# A helical minibinder against ribosomal protein uS19

Target, small ribosomal subunit protein uS19: MAEEVELRQQHYRGKTLEELQELSVREVAQFLPSRARRTVLRNFEKVEKFLQRCEKKWQRNKDVRTHLRDMVIMPKLVGKKIYVHNGKNFQEVNVTIEMIGHRLGEFAPTRGKVSHGKAGVGATRGTRAQKK

Starting binder, 93 residues: SKALRKRLIQRAKNRIARKLRRIVEKHGQSDALESFLQHIREDDEDDVEGVVDELIDIYVKEMADNPEAARQFKREVKKELRKFKRRIKKIKQ

Here is the predicted structure of the unmutated complex.
């Protein structure tokens, strides 16, 4: 019975969440997909500062609010709540283990009119490598 | 007193928010500016540097085509942050 629950222990790429949360930012990067790894290593000081800021806020029982939509989600954020700005408001994001390596903004979609079918260029507009 | 300290801290937060508004508006864009300024006024004084760093990151990216302006903007904002930190240190001693 308990062993079945342990199989549901949070794992990411061969490590438990607990193990990943003890690693430094540079060490965590080794377990990320290559694009996320590159981003984290290029910006490790920014990532470290963000994590430290979050920790301080949580120790004081305060919510984390951020505009950093491009911040790569690190293991220390899993199980925590982060409010991410979506252009108008801070939207609550409850971070799960599957979100590691993704960016915060992926889970707080921008607010505004979205008209996918407005002047539709067929369904290929977003699938071609060119747009904007 | 505790109450006086709290009021002085709030005054310092309000002051840096006013200074940052002037700096950002001088350098052009104001999207999300009110969100940053309100965050500074409401947040713990210990987190103000974090909010300011976010502000710098976002607006410097918007100045990518003018590195000199971005550098000047960052310098001006950092100067106000240092003043704020010094003011907080005096209030808490």
């Amino acid at each position: 019975m308990a062993e079945e629950v342990e199989l549901r222990q949070q794992h990411y790429r061969g490590k438990t969440l607990e193990e990943l949360q003890e690693l430094s930012v540079r060490e965590v990067a080794q377990f990320l997909p290559s694009r996320a790894r590159r981003t984290v290593l290029r910006n490790f000081e920014k990532v470290e500062k963000f994590l430290q800021r979050c920790e301080k806020k949580w120790q004081r029982n305060k919510d984390v609010r951020t505009h950093l939509r491009d911040m790569v989600i690190m293991p220390k954020l899993v199980g925590k709540k982060i409010y991410v700005h979506n252009g108008k408001n801070f939207q609550e994001v409850n971070v799960t283990i599957e979100m590691i390596g993704h960016r915060l903004g992926e889970f707080a979609p921008t607010r505004g009119k979205v008209s996918h079918g407005k002047a539709g260029v067929g369904a290929t507009r977003g699938t071609r490598a060119q747009k904007k | 007193s505790k109450a006086l300290r709290k009021r002085l801290i709030q005054r310092a937060k309000n002051r840096i928010a006013r200074k940052l508004r002037r700096i950002v508006e001088k350098h052009g864009q104001s999207d999300a500016l009110e969100s940053f300024l309100q965050h500074i006024r409401e947040d713990d004084e210990d987190d103000v540097e974090g909010v300011v760093d976010e502000l710098i990151d976002i607006y410097v990216k918007e100045m990518a085509d003018n590195p000199e302006a971005a550098r000047q903007f960052k310098r001006e904002v950092k100067k106000e942050l240092r003043k704020f930190k010094r003011r907080i240190k005096k209030i808490k001693q």

The site was largely basic. The target's helical K46, R53, K57 and R60 lay near a stretch of strand and loop carrying K62, R65, T66, H67, L68 and D70. The binder faced them with helices 2 and 3 and the acidic loop between. All complexes here were modeled, and every binding outcome is a prediction drawn from them. Each mutant was built on the incumbent, the best design so far.

## Helices 2 and 3 along the target's R65–L68 stretch

The first mutant combined S35V, H39F and G50A. S35 had hydrogen-bonded to the target's H67 and rested on H85, H39 had lain against R65, and G50 had grazed R53. It was a far poorer predicted binder, with no reliable placement. Losing the serine hydroxyl may have contributed.

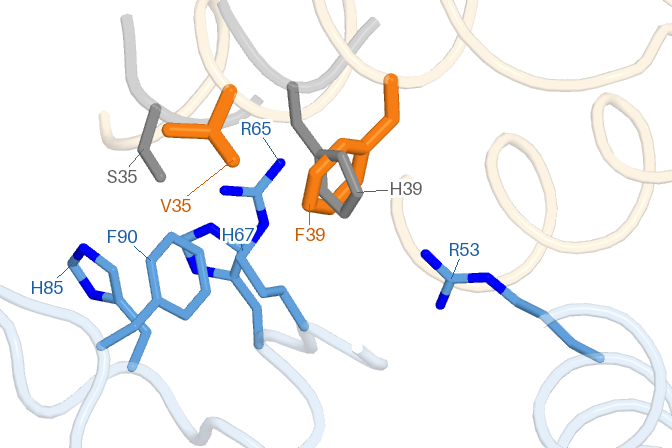
S35V and H39F near the target's R65, H67 and H85, with old side chains gray, new ones orange and target residues blue. Throughout, dashed lines are the polar contacts of just the one model drawn; the text follows the consensus of the predictions, so the two can differ.

Next came E42G, D43N and E54L. E42 and D43 had paired with the target's R65 and K57. E54 had formed a salt bridge with R53, hydrogen-bonded to T66 and the H67 backbone, and packed against T66 and L68. The result was a much poorer predicted binder that never docked convincingly, plausibly because it offered this basic surface less negative charge.

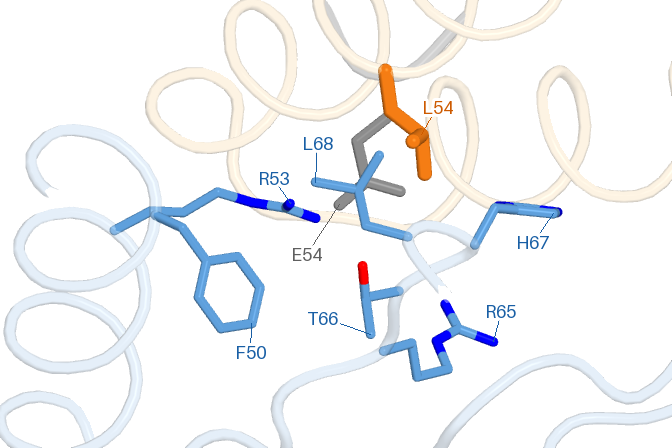
E54L overlaid on the incumbent's pose, near the target's R53, T66 and H67.

E54S changed only that glutamate between the target's R53 and T66. This alone made a far poorer predicted binder, with no dependable pose. Serine is uncharged and probably too short to span those partners.

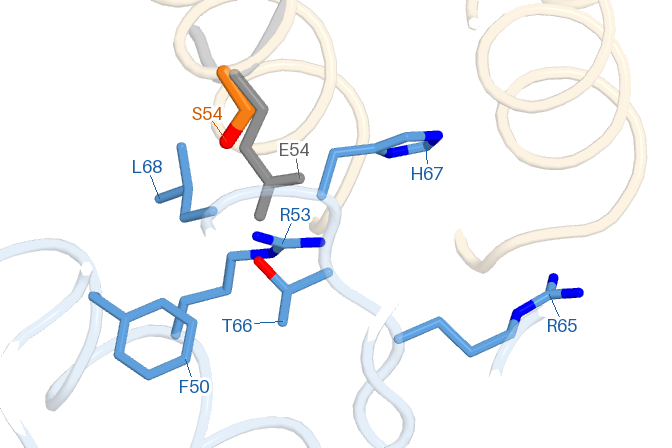
E54S overlaid on the incumbent's pose, beside the target's R53, T66 and L68.

H39Y, D44N and D46A altered the histidine on the target's R65, an aspartate paired with R60 and K62, and another at the fringe of K56 and R60. The mutant was a much poorer predicted binder. Y39 packed on R65 and F90, but N44 only brushed its former partners, A46 made no lasting contact, and E42 lost R65. The added packing apparently could not offset the lost charge pairs.

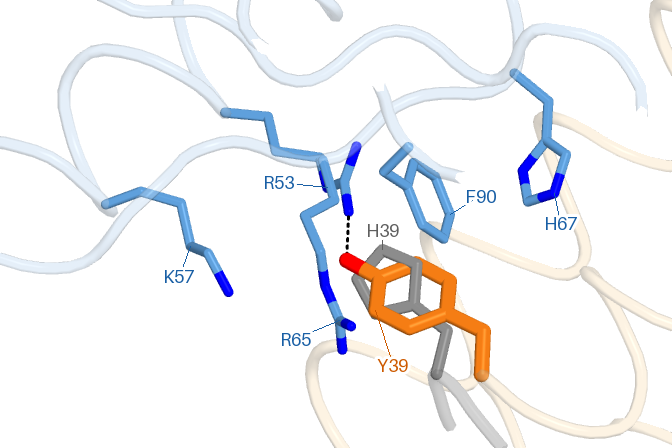
H39Y with the target's R65, H67 and F90.

D43S, E54D and K61H changed the partners of the target's K57, R53 and D70, respectively. A far poorer predicted binder emerged, in a shifted pose. S43 and H61 had no steady contacts. D54 kept R53 and L68 but lost the hydrogen bonds to T66 and H67, suggesting that glutamate's length mattered as well as its charge.

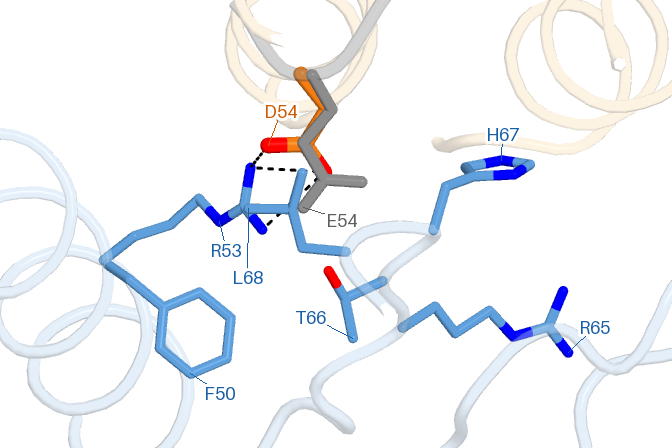
E54D among the target's R53, T66, H67 and L68.

F36L, D44L and E54F replaced the ring on the target's H67, the aspartate by R60 and K62, and the glutamate by R53. This was a much poorer predicted binder, lacking a credible pose. Hydrophobic side chains at 44 and 54 could not have supplied the original salt bridges.

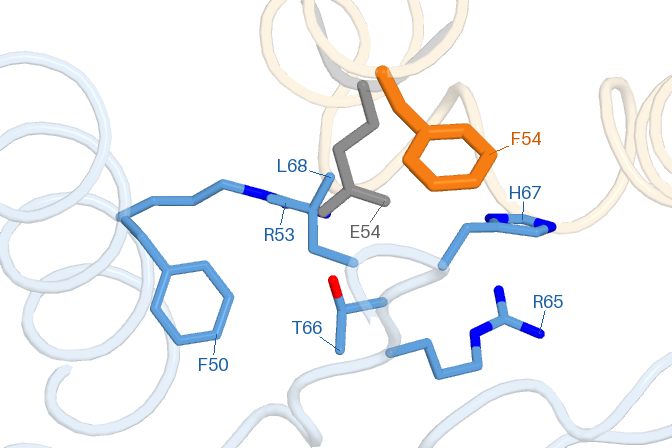
E54F overlaid on the incumbent's pose, near the target's F50, R53 and L68.

E54W put an indole in place of the carboxylate that linked the target's R53, T66 and H67. It too was a far poorer predicted binder and found no settled position. With small and large replacements faring alike, the likely requirement was glutamate's particular polar contacts.

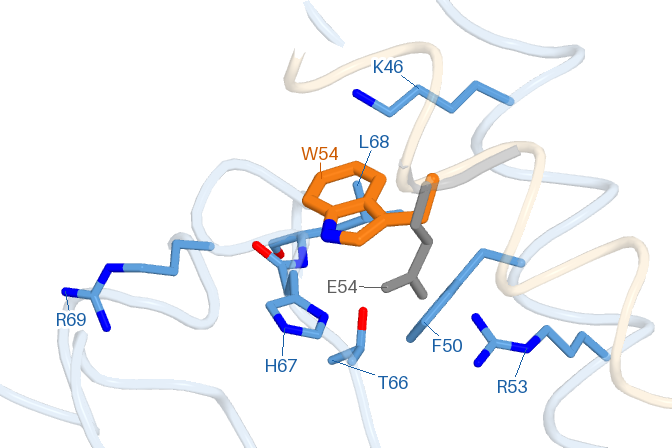
E54W overlaid on the incumbent's pose, by the target's F50, R53 and T66.

F36Q exchanged the phenylalanine lying against the target's H67 for an amide. The outcome was a much poorer predicted binder. Yet Q36 still packed on H67 and added a hydrogen bond, so the contacts did not explain the drop. Perhaps the ring stacked better or steadied the binder's own fold.

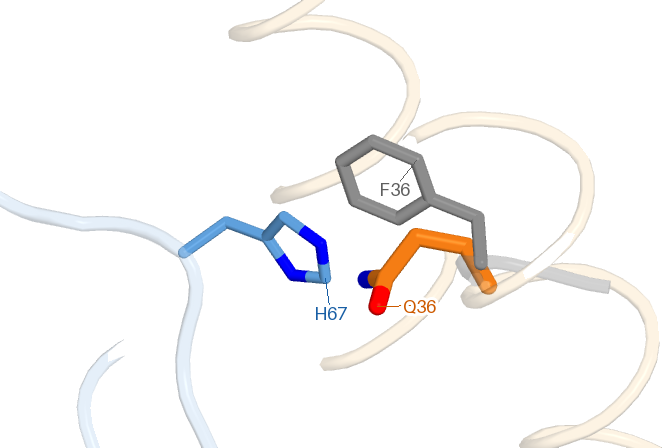
F36Q beside the target's H67.

## The acidic loop and helix 3 against the basic helix

D43W, D47Q and E54L removed carboxylates that had held the target's K57 and R53, with D47 touching both. This mutant was a far poorer predicted binder and sat elsewhere. W43 met the target's Y12, P33, G101 and H102, Q47 hydrogen-bonded to R13, and L54 lay on E98, M99, H102 and F107. The acids had probably helped select the original site.

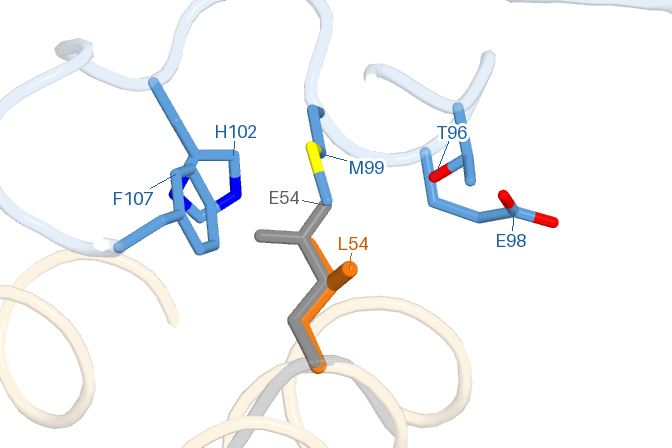
E54L with the incumbent laid onto the mutant's pose, near the target's M99, H102 and F107.

F36D, D43S and D44M took away the ring on the target's H67 and the loop's links to K57, R60 and K62. They gave a much poorer predicted binder, with a displaced pose. D36 paired with the target's R125, S43 and M44 held nothing steadily, and S35 lost its hydrogen bond to H67. Both the ring and the loop charges may have been missed.

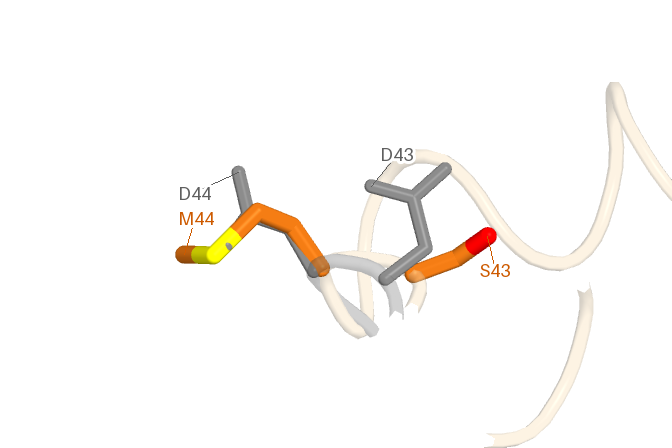
D44M and D43S with the incumbent laid onto the mutant's pose, and no target residue close enough to draw.

V51Q, D53Y and E54Y changed light contacts with the target's R53 and K49, along with the glutamate bonded to T66. The mutant was a far poorer predicted binder whose placement remained uncertain. Judging by the single mutants, losing E54 could have sufficed.

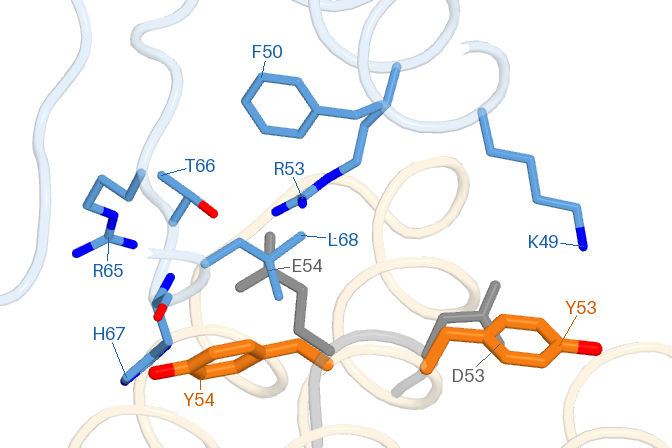
E54Y and D53Y overlaid on the incumbent's pose, near the target's K49, R53 and T66.

G50W enlarged a glycine that had scarcely reached the target's R53. It was neither a better nor a poorer predicted binder, and the starting design stayed the incumbent. W50 packed on the target's F50, R53, C54, K57 and V64. However, the binder's D47 and E54 lost their salt bridges to R53, while D47 gained the target's R60 and D53 gained K49. The gains and losses seemed to cancel.

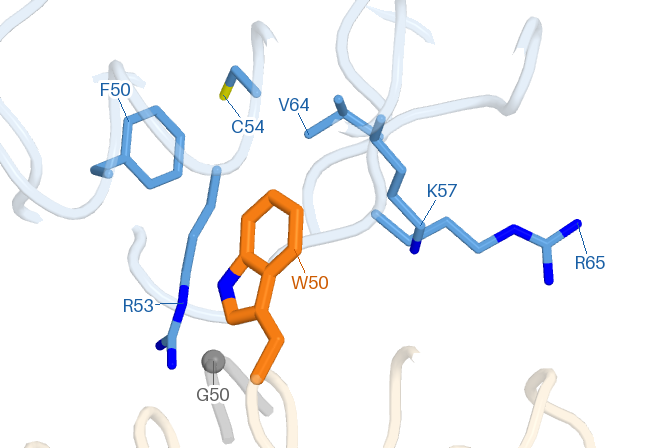
G50W among the target's F50, R53, C54, K57 and V64.

E42D, D44I and D47N altered the acids paired with the target's R65, with R60 and K62, and with R53 and K57, respectively. A much poorer predicted binder resulted, without a trustworthy pose. Shortening one acid while neutralizing the others probably weakened the match to the basic surface.

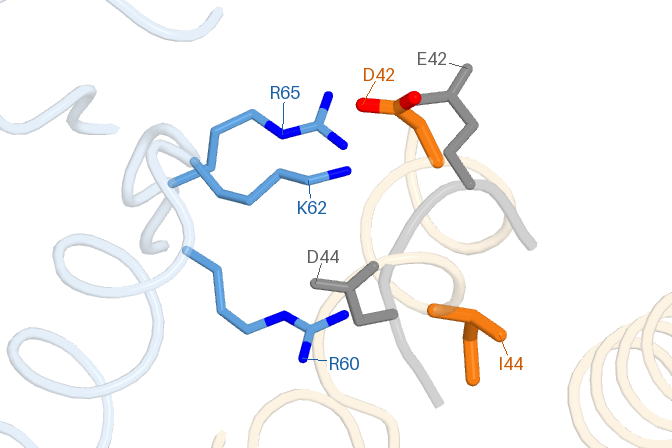
E42D and D44I overlaid on the incumbent's pose, near the target's R60, K62 and R65.

## The flanks of the site

D44E, D57E and I58F enlarged the residues on the target's R60 and K62, on K46 and L68, and on H67, respectively. This was a poorer predicted binder, though less drastically so. Both glutamates kept their salt bridges, but E57 left L68 and F58 made no steady contact. Lost packing was a possible cause.

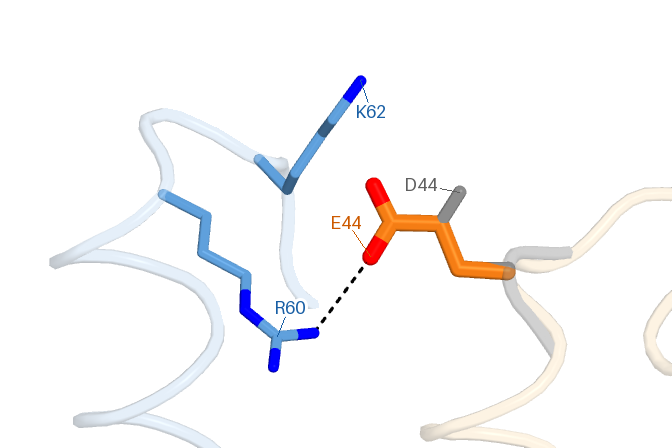
D44E with the incumbent laid onto the mutant's pose, beside the target's R60 and K62.

K19R and H27F changed helix 1 residues with no steady target contact, while H39Q replaced the histidine on the target's R65. Together they made a better predicted binder, the new incumbent. Q39 hydrogen-bonded to the R65 backbone and H67, and packed on R65 and F90. D43 gained R65, and D47 traded its salt bridges with R53 and K57 for one with R60. The flexible amide may have suited the strand better than a ring, though indirect effects from helix 1 could not be excluded.

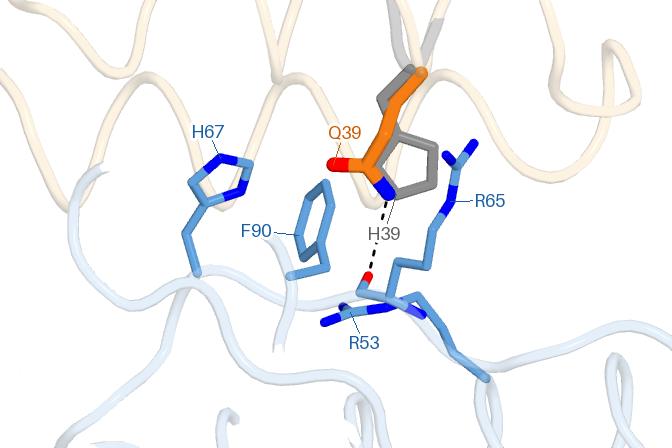
H39Q with the target's R65, H67 and F90.

D43E lengthened the loop acid now paired with the target's K57 and R65. It proved a better predicted binder and was carried forward. E43 kept both salt bridges, and the binder's G50 backbone gained a hydrogen bond to the target's R53. The extra methylene presumably eased the reach to its partners.

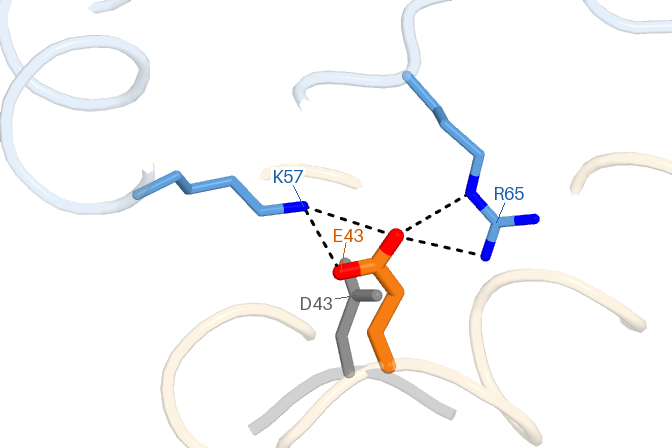
D43E with the target's K57 and R65.

A32L, D46E and D57Y changed an alanine skimming the target's H67, an aspartate without a steady partner, and the aspartate paired with K46. This mutant was a better predicted binder and became the incumbent. L32 packed on the target's H67 and G87, and E46 formed a salt bridge with R60. Y57 hydrogen-bonded to the target's K46 and D70 and packed against both and L68. The longer side chains probably widened the interface, though none was tested alone.

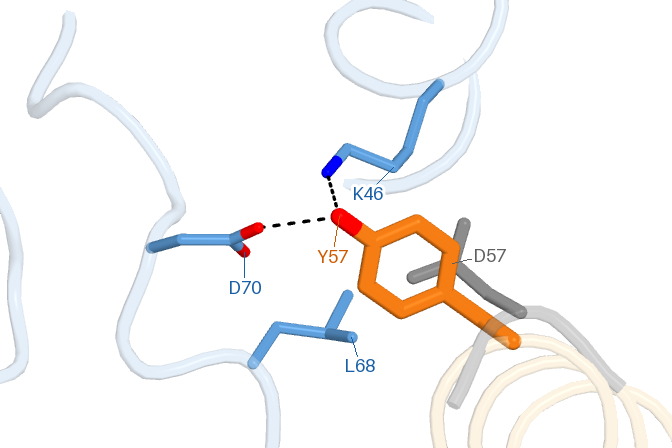
D57Y among the target's K46, L68 and D70.

## What uS19 wants from a binder

The best design carried K19R, H27F, A32L, H39Q, D43E, D46E and D57Y. It was a far better predicted binder than the start, with a confidently modeled interface.

Its sequence: SKALRKRLIQRAKNRIARRLRRIVEKFGQSDLLESFLQQIREEDEEDVEGVVDELIYIYVKEMADNPEAARQFKREVKKELRKFKRRIKKIKQ

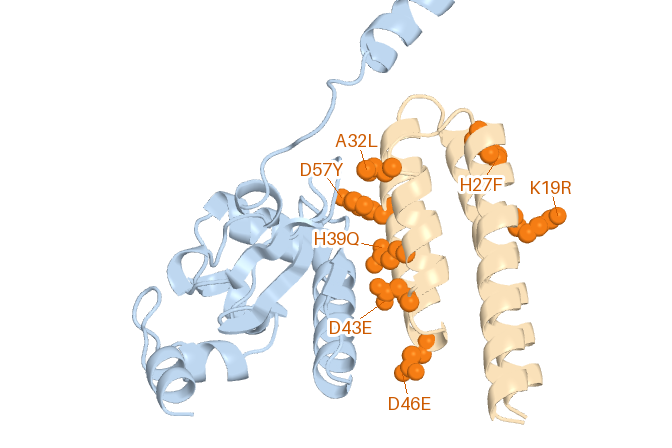
The final complex, with the target pale blue, the binder pale orange and side chains differing from the start as orange spheres.

The predictions favored an acidic face with enough reach. Single mutations gave the clearest evidence: keep glutamate at binder position 54 for the target's R53, T66 and H67 backbone, keep phenylalanine at 36 against H67, and prefer glutamate at 43 for K57 and R65.

Support elsewhere came from combined mutations and modeled contacts. These favored acids at binder positions 42, 44, 46 and 47 for the target's R60, K62 and R65. They also favored S35 by the target's H67 and H85, Q39 on the R65 backbone, and L32 and Y57 packing at the edges.

The predictions argued against replacing E54 or neutralizing the loop. Added contacts alone were no guarantee, since tryptophan at 50 brought no predicted gain and glutamine at 36 a large predicted loss.